YhbY from Myxococcia is an RNA-binding protein involved in ribosome assembly. The site addressed here, by a 115-residue nanobody, spans helices and neighbouring loops, where aliphatic side chains lie among charged, mostly acidic ones.

Target sequence, possibly one domain of the protein: MSSKLTPRQLRDLRGQGHKLKALVRIGKDGINDSVIAAVDRALSDHELVKVKLIQGCLLDKDEAAQALAKDTRSILVQRIGRTSLLFRKKPPEKKQEKKPVKKPVKKLGGKLGGKPGRKPGKRPLRKDR

Starting nanobody: QVQLVESGGGLVQAGGSLRLSCAASGFPISKYYTAWYRQAPGKEREWVAAIGLRDGTTKYADSVKGRFTISRDNAKNTVYLQMNSLKPEDTAVYYCYVLRNRAYWGQGTQVTVSA

Residues are numbered sequentially along each chain, without an antibody numbering scheme. All structures and binding effects here are model predictions, and experiments might show something different.

In the starting model, CDR3 lay against target I31 and the helix running from E63 to D71. CDR1 and CDR2 covered the target loop around L58, L59 and D60, while framework residues Y37, R45 and W47 met the target stretch from K28 to D33.

The first design combined Y33S in CDR1 with L99F in CDR3, and it underperformed the starting nanobody in silico. Y33 had rested on target L58 and L59 and hydrogen-bonded to the backbone of target K28, while L99 had nestled among target I31, L59, A64 and A67. The variant could not be placed reliably, and the effects of shrinking one side chain and enlarging the other could not be separated.

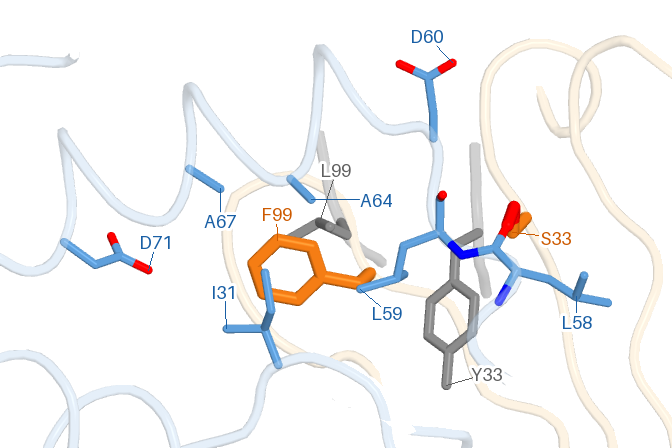
Y33S and L99F near target I31, L58, L59, A64 and A67, with old side chains in gray, new ones in orange and target residues in blue. Each close-up shows one of several predicted models, with close polar atoms joined by dashes; only those that persist from model to model count as bonds in the text.

With N101G and R102S, both in CDR3, the modelled interaction got stronger. G101 kept the backbone hydrogen bond to target E63 but gave up the asparagine's contacts with target Q66 and A67. S102 still leaned on target K70 and replaced the salt bridge to target D71 with a hydrogen bond. The nanobody shifted, bringing L99 against target E63 and breaking the bond from Y33 to target K28. Smaller residues may have let the loop settle better on the helix, though neither change was tested alone. This design became the current lead.

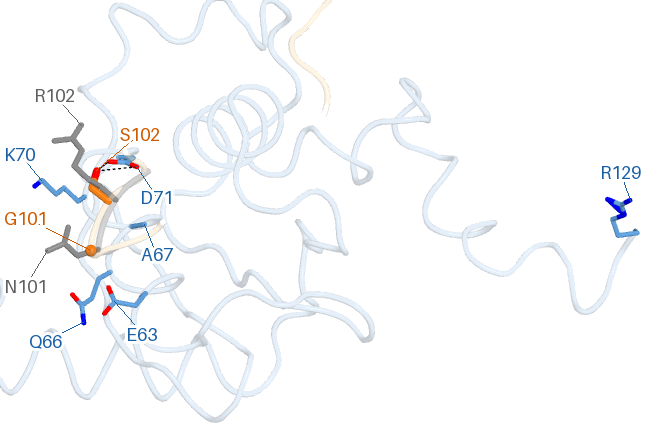
N101G and R102S beside target E63, Q66, A67, K70 and D71.

Pairing Y33F with the CDR3 change R100F made the modelled interaction much weaker than the current lead's. Y33 had covered target L58 and L59, whereas R100 had only grazed target E63. No dependable binding arrangement emerged, and this design alone could not show which phenylalanine was responsible.

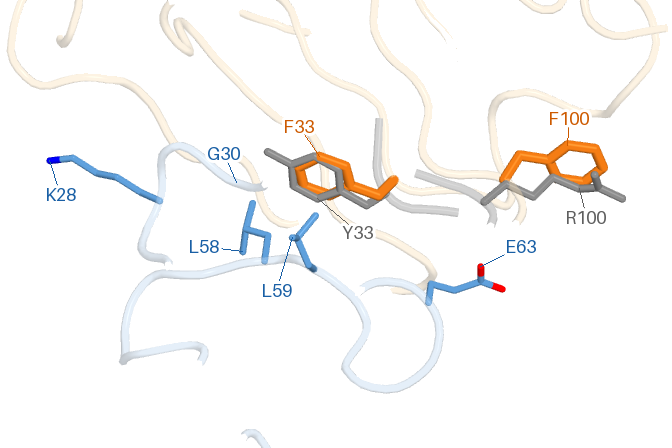
Y33F and R100F with target K28, G30, L58, L59 and E63.

Y33F by itself underperformed by a wide margin in silico. Phenylalanine retains the ring that lay on target L58 and L59, yet the nanobody's placement became uncertain. This suggests that the hydroxyl mattered, although the contacts did not reveal why, since its bond to target K28 was already absent from the current lead.

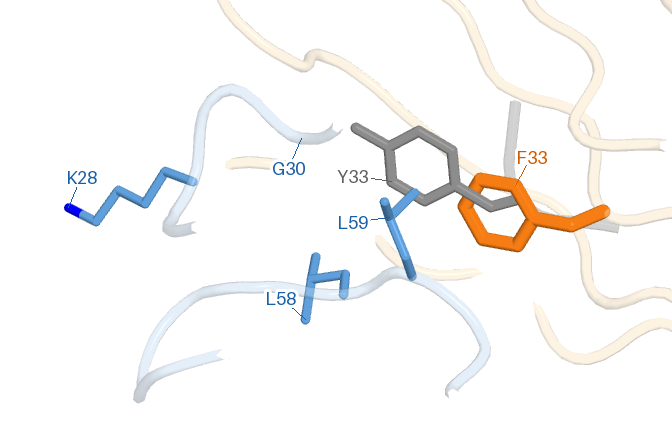
Y33F among target K28, G30, L58 and L59.

The next design carried L99V and G101D in CDR3, and its modelled interaction was far weaker. L99 had touched target I31, L59, E63, A64 and A67, and the G101 backbone had bonded to target E63. An aspartate so near that glutamate might be repelled, but there was no trustworthy complex in which to check this.

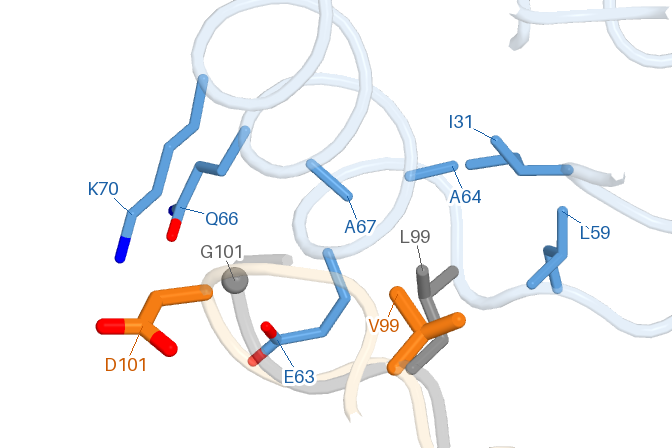
L99V and G101D facing target I31, L59, E63, A64 and A67.

Taken alone, L99V also left the modelled interaction much weaker, with no well-defined pose, so the aspartate was not needed for a large loss. Valine is shorter than leucine and branches closer to the backbone. It probably could not fill the hydrophobic space between target I31, L59 and the helix alanines.

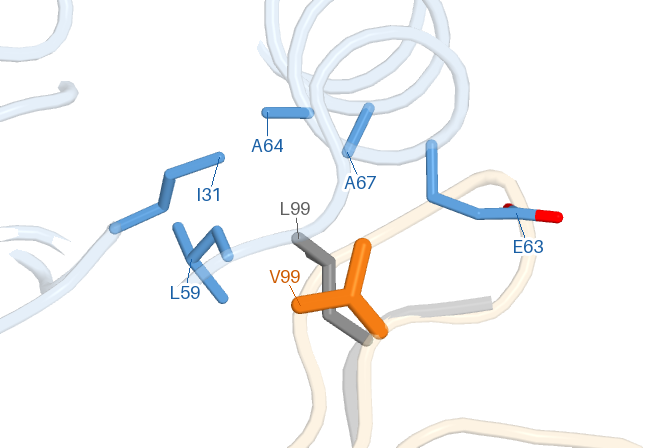
L99V amid target I31, L59, E63, A64 and A67.

R100F, as a single change, heavily underperformed the current lead in silico. The arginine had merely brushed target E63, so its contacts did not explain why the variant lacked a reliable pose. A positive charge may have suited this acidic surface, or arginine may have supported the shape of CDR3.

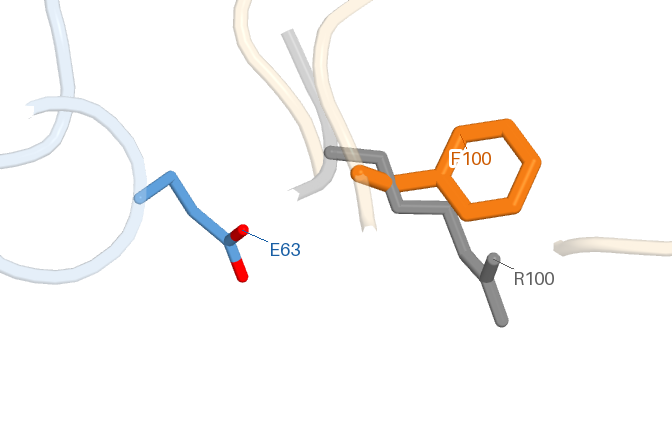
R100F near target E63, with the variant laid onto the earlier design's pose.

After S102I in CDR3, the modelled interaction weakened sharply. Serine had sat against target K70 and hydrogen-bonded to target D71, while the isoleucine variant found no convincing position. A branched hydrocarbon cannot make that bond and may have been awkward beside these charged residues.

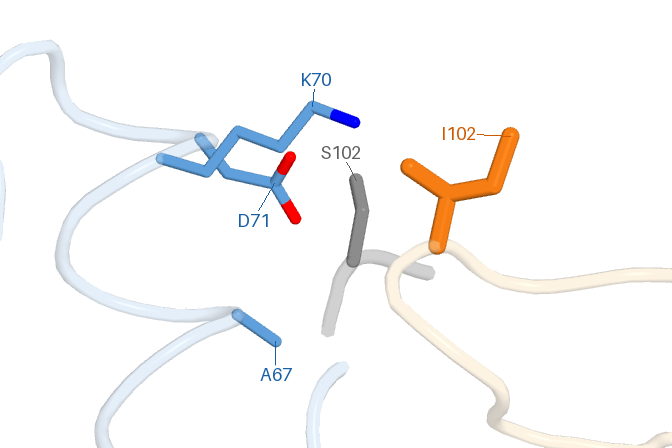
S102I next to target A67, K70 and D71.

One position along, A103R outperformed the current lead in silico. Alanine had offered only a backbone hydrogen bond to target D71. Arginine lay across target I31 and formed salt bridges with target D33 and D71, a plausible match for its aliphatic stem and charged tip. Elsewhere, framework Y60 gained a backbone hydrogen bond to target K28, binder D62 formed a salt bridge with that lysine, and the backbones of binder G101 and target A67 bonded. S102 lost its bond to target D71. A103R was carried forward.

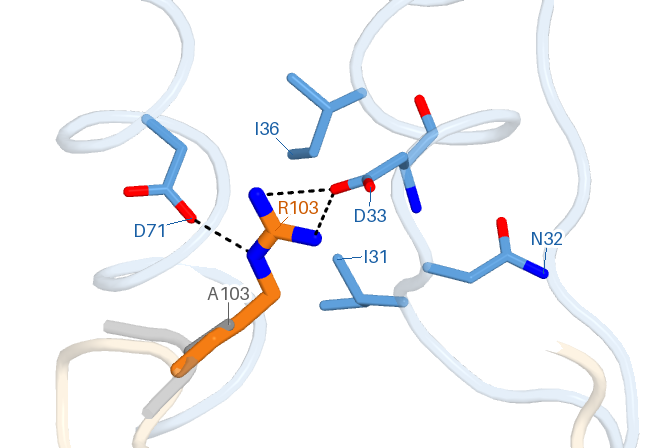
A103R with target I31, N32, D33, I36 and D71.

Back in CDR1, Y33I produced a far weaker modelled interaction. With tyrosine no longer lying over target L58 and L59, the complex could not be predicted with confidence. As with phenylalanine, hydrophobic character alone seemed insufficient here.

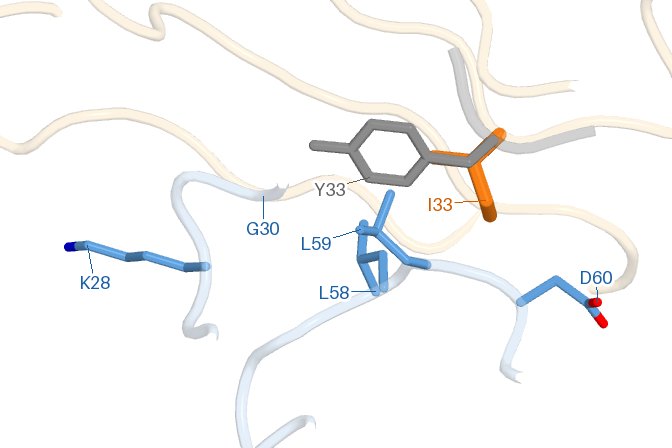
Y33I near target K28, G30, L58, L59 and D60.

In CDR2, L53S strengthened the modelled interaction. Leucine had pressed against target D60, whereas serine hydrogen-bonded to it, and the backbone of binder Y33 gained a bond to the same aspartate. A small hydroxyl-bearing residue was probably a better neighbour for a carboxylate than a bulky hydrocarbon. The current lead now included L53S.

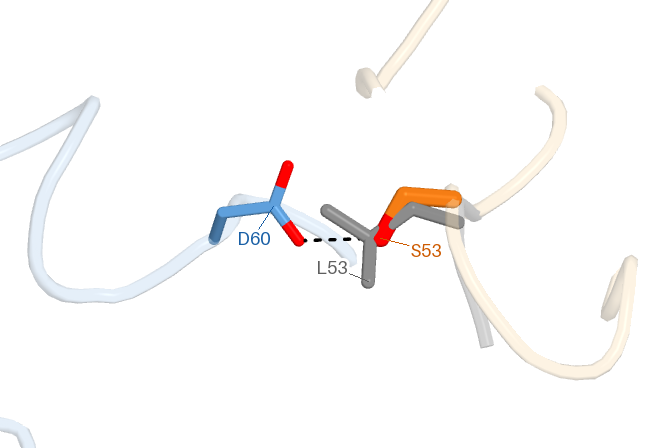
L53S beside target D60.

A design combining S53P with the reversion R103A underperformed in silico. Proline, which has no hydroxyl, only skimmed target L58 and D60. Alanine exchanged the arginine's packing and salt bridges for a backbone bond to target D71. The bond from Y33 to target D60 disappeared, as did the links from Y60 and D62 to target K28. A new salt bridge from binder R54 to target D60 and a restored bond from S102 to target D71 apparently did not compensate. Either change could have contributed.

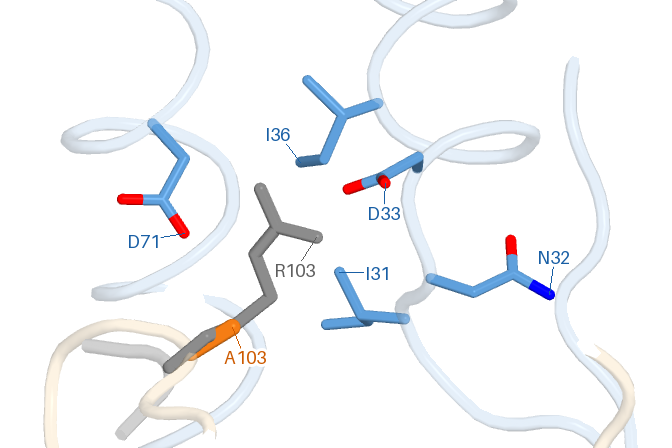
R103A with target I31, N32, D33, I36 and D71.

Y97N in CDR3 left the modelled interaction about the same. Tyrosine had hydrogen-bonded to the backbone of target I31, and asparagine made no lasting contact. Binder R103 took over bonding to that backbone and framework R45 regained a salt bridge with target D33, while the bonds from Y33 to target D60 and from S102 to target K70 were lost. These exchanges may have cancelled out. The current lead kept Y97.

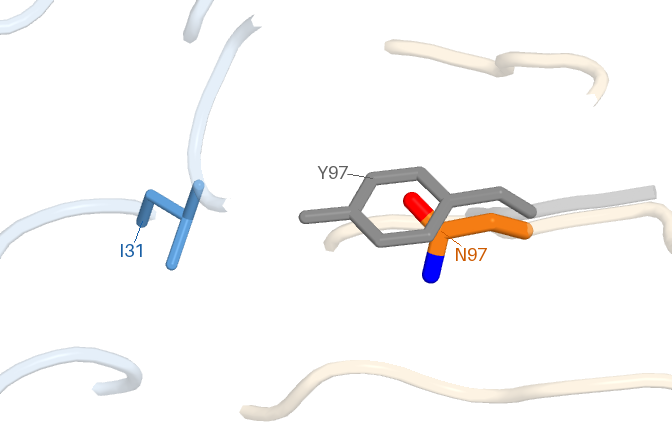
Y97N beside target I31.

When G52M was introduced in CDR2, the modelled interaction got weaker. Glycine had scarcely reached target L58, and methionine did pack against it. However, binder T57 lost its own contact with that leucine, and both Y33 and S53 lost their bonds to target D60. The added bulk seems to have displaced more useful interactions than it supplied.

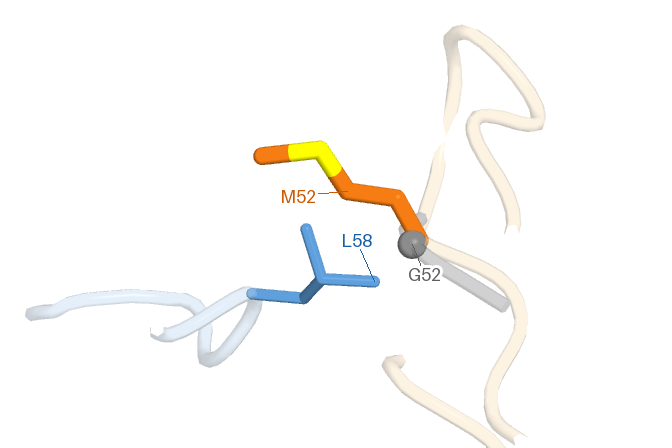
G52M next to target L58.

R103Y underperformed the current lead in silico. Tyrosine spread over target I31, N32, D33 and I36 and hydrogen-bonded to both the backbone and side chain of target D33, but the arginine's salt bridges were gone. Binder Y60 and D62 also let go of target K28, although binder K65 no longer sat close to that like charge. Together with the alanine results, this suggests that positive charge was worth more here than broader packing.

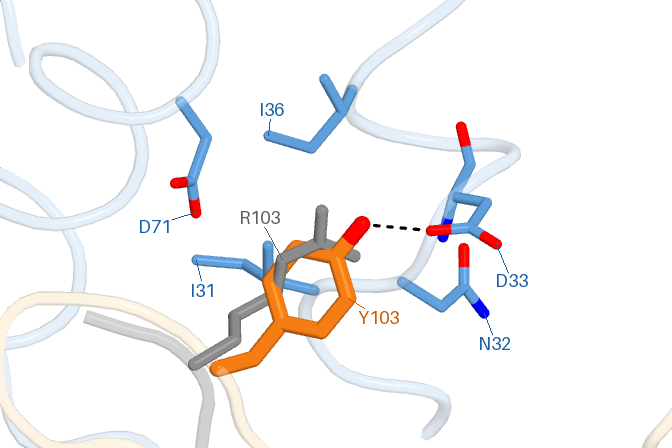
R103Y among target I31, N32, D33, I36 and D71.

The CDR1 change Y32G weakened the modelled interaction. Tyrosine had rested on target E63, and glycine held no stable contact. The bonds from Y33 and S53 to target D60 vanished too, so the ring may also have helped position its neighbours, or glycine may have made the loop too flexible.

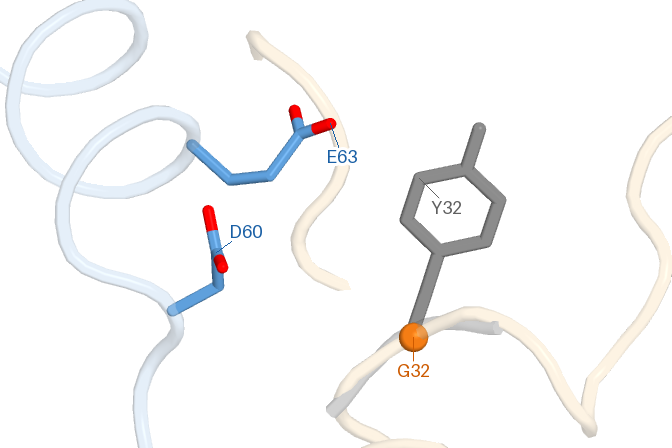
Y32G near target D60 and E63.

Y32H and Y33V together greatly underperformed in silico. The tyrosines had contacted target E63 and target L58, L59 and D60 respectively, and the variant had no credible pose. The loss resembled those from other replacements of Y33, but the histidine's share remained unknown.

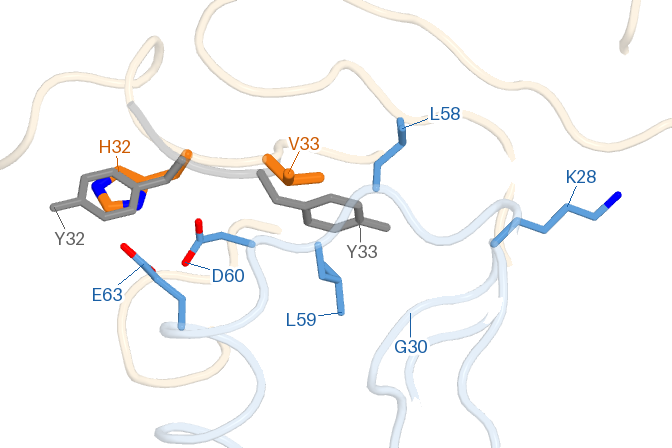
Y32H and Y33V with target L58, L59, D60 and E63.

The best design overall was the one carrying L53S, N101G, R102S and A103R. It far outperformed the starting nanobody in silico, and its interface was predicted with confidence.

Final sequence: QVQLVESGGGLVQAGGSLRLSCAASGFPISKYYTAWYRQAPGKEREWVAAIGSRDGTTKYADSVKGRFTISRDNAKNTVYLQMNSLKPEDTAVYYCYVLRGSRYWGQGTQVTVSA

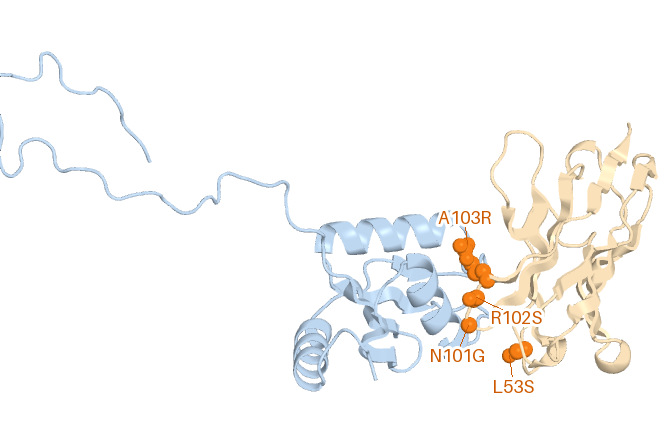
The whole final complex, with the target in pale blue, the binder in pale orange and side chains that differ from the start as orange spheres.

The predictions favored a binder that covered the target's hydrophobic patch with tyrosine at position 33, over target L58 and L59, and leucine at 99, among target I31, L59, A64 and A67. Around that patch they favored partners for the acidic residues: arginine at 103 to span target D33 and D71, and a small hydrogen-bond donor, serine, at 53 for target D60. Glycine at 101 and serine at 102 suited the target helix as a pair. Binder Y32 and R100 were worth keeping, while position 97 tolerated asparagine. Framework Y37, W47, Y60 and D62 engaged the target loop from K28 to N32 but were never varied.

The predictions argued against replacing binder Y33, even with phenylalanine, shortening L99, or giving up the charge at 103. They also disfavored the bulky hydrophobic residues tried at 52, 100 and 102. Where extra packing came at the expense of hydrogen bonds or salt bridges to the target's aspartates, the modelled interaction got weaker.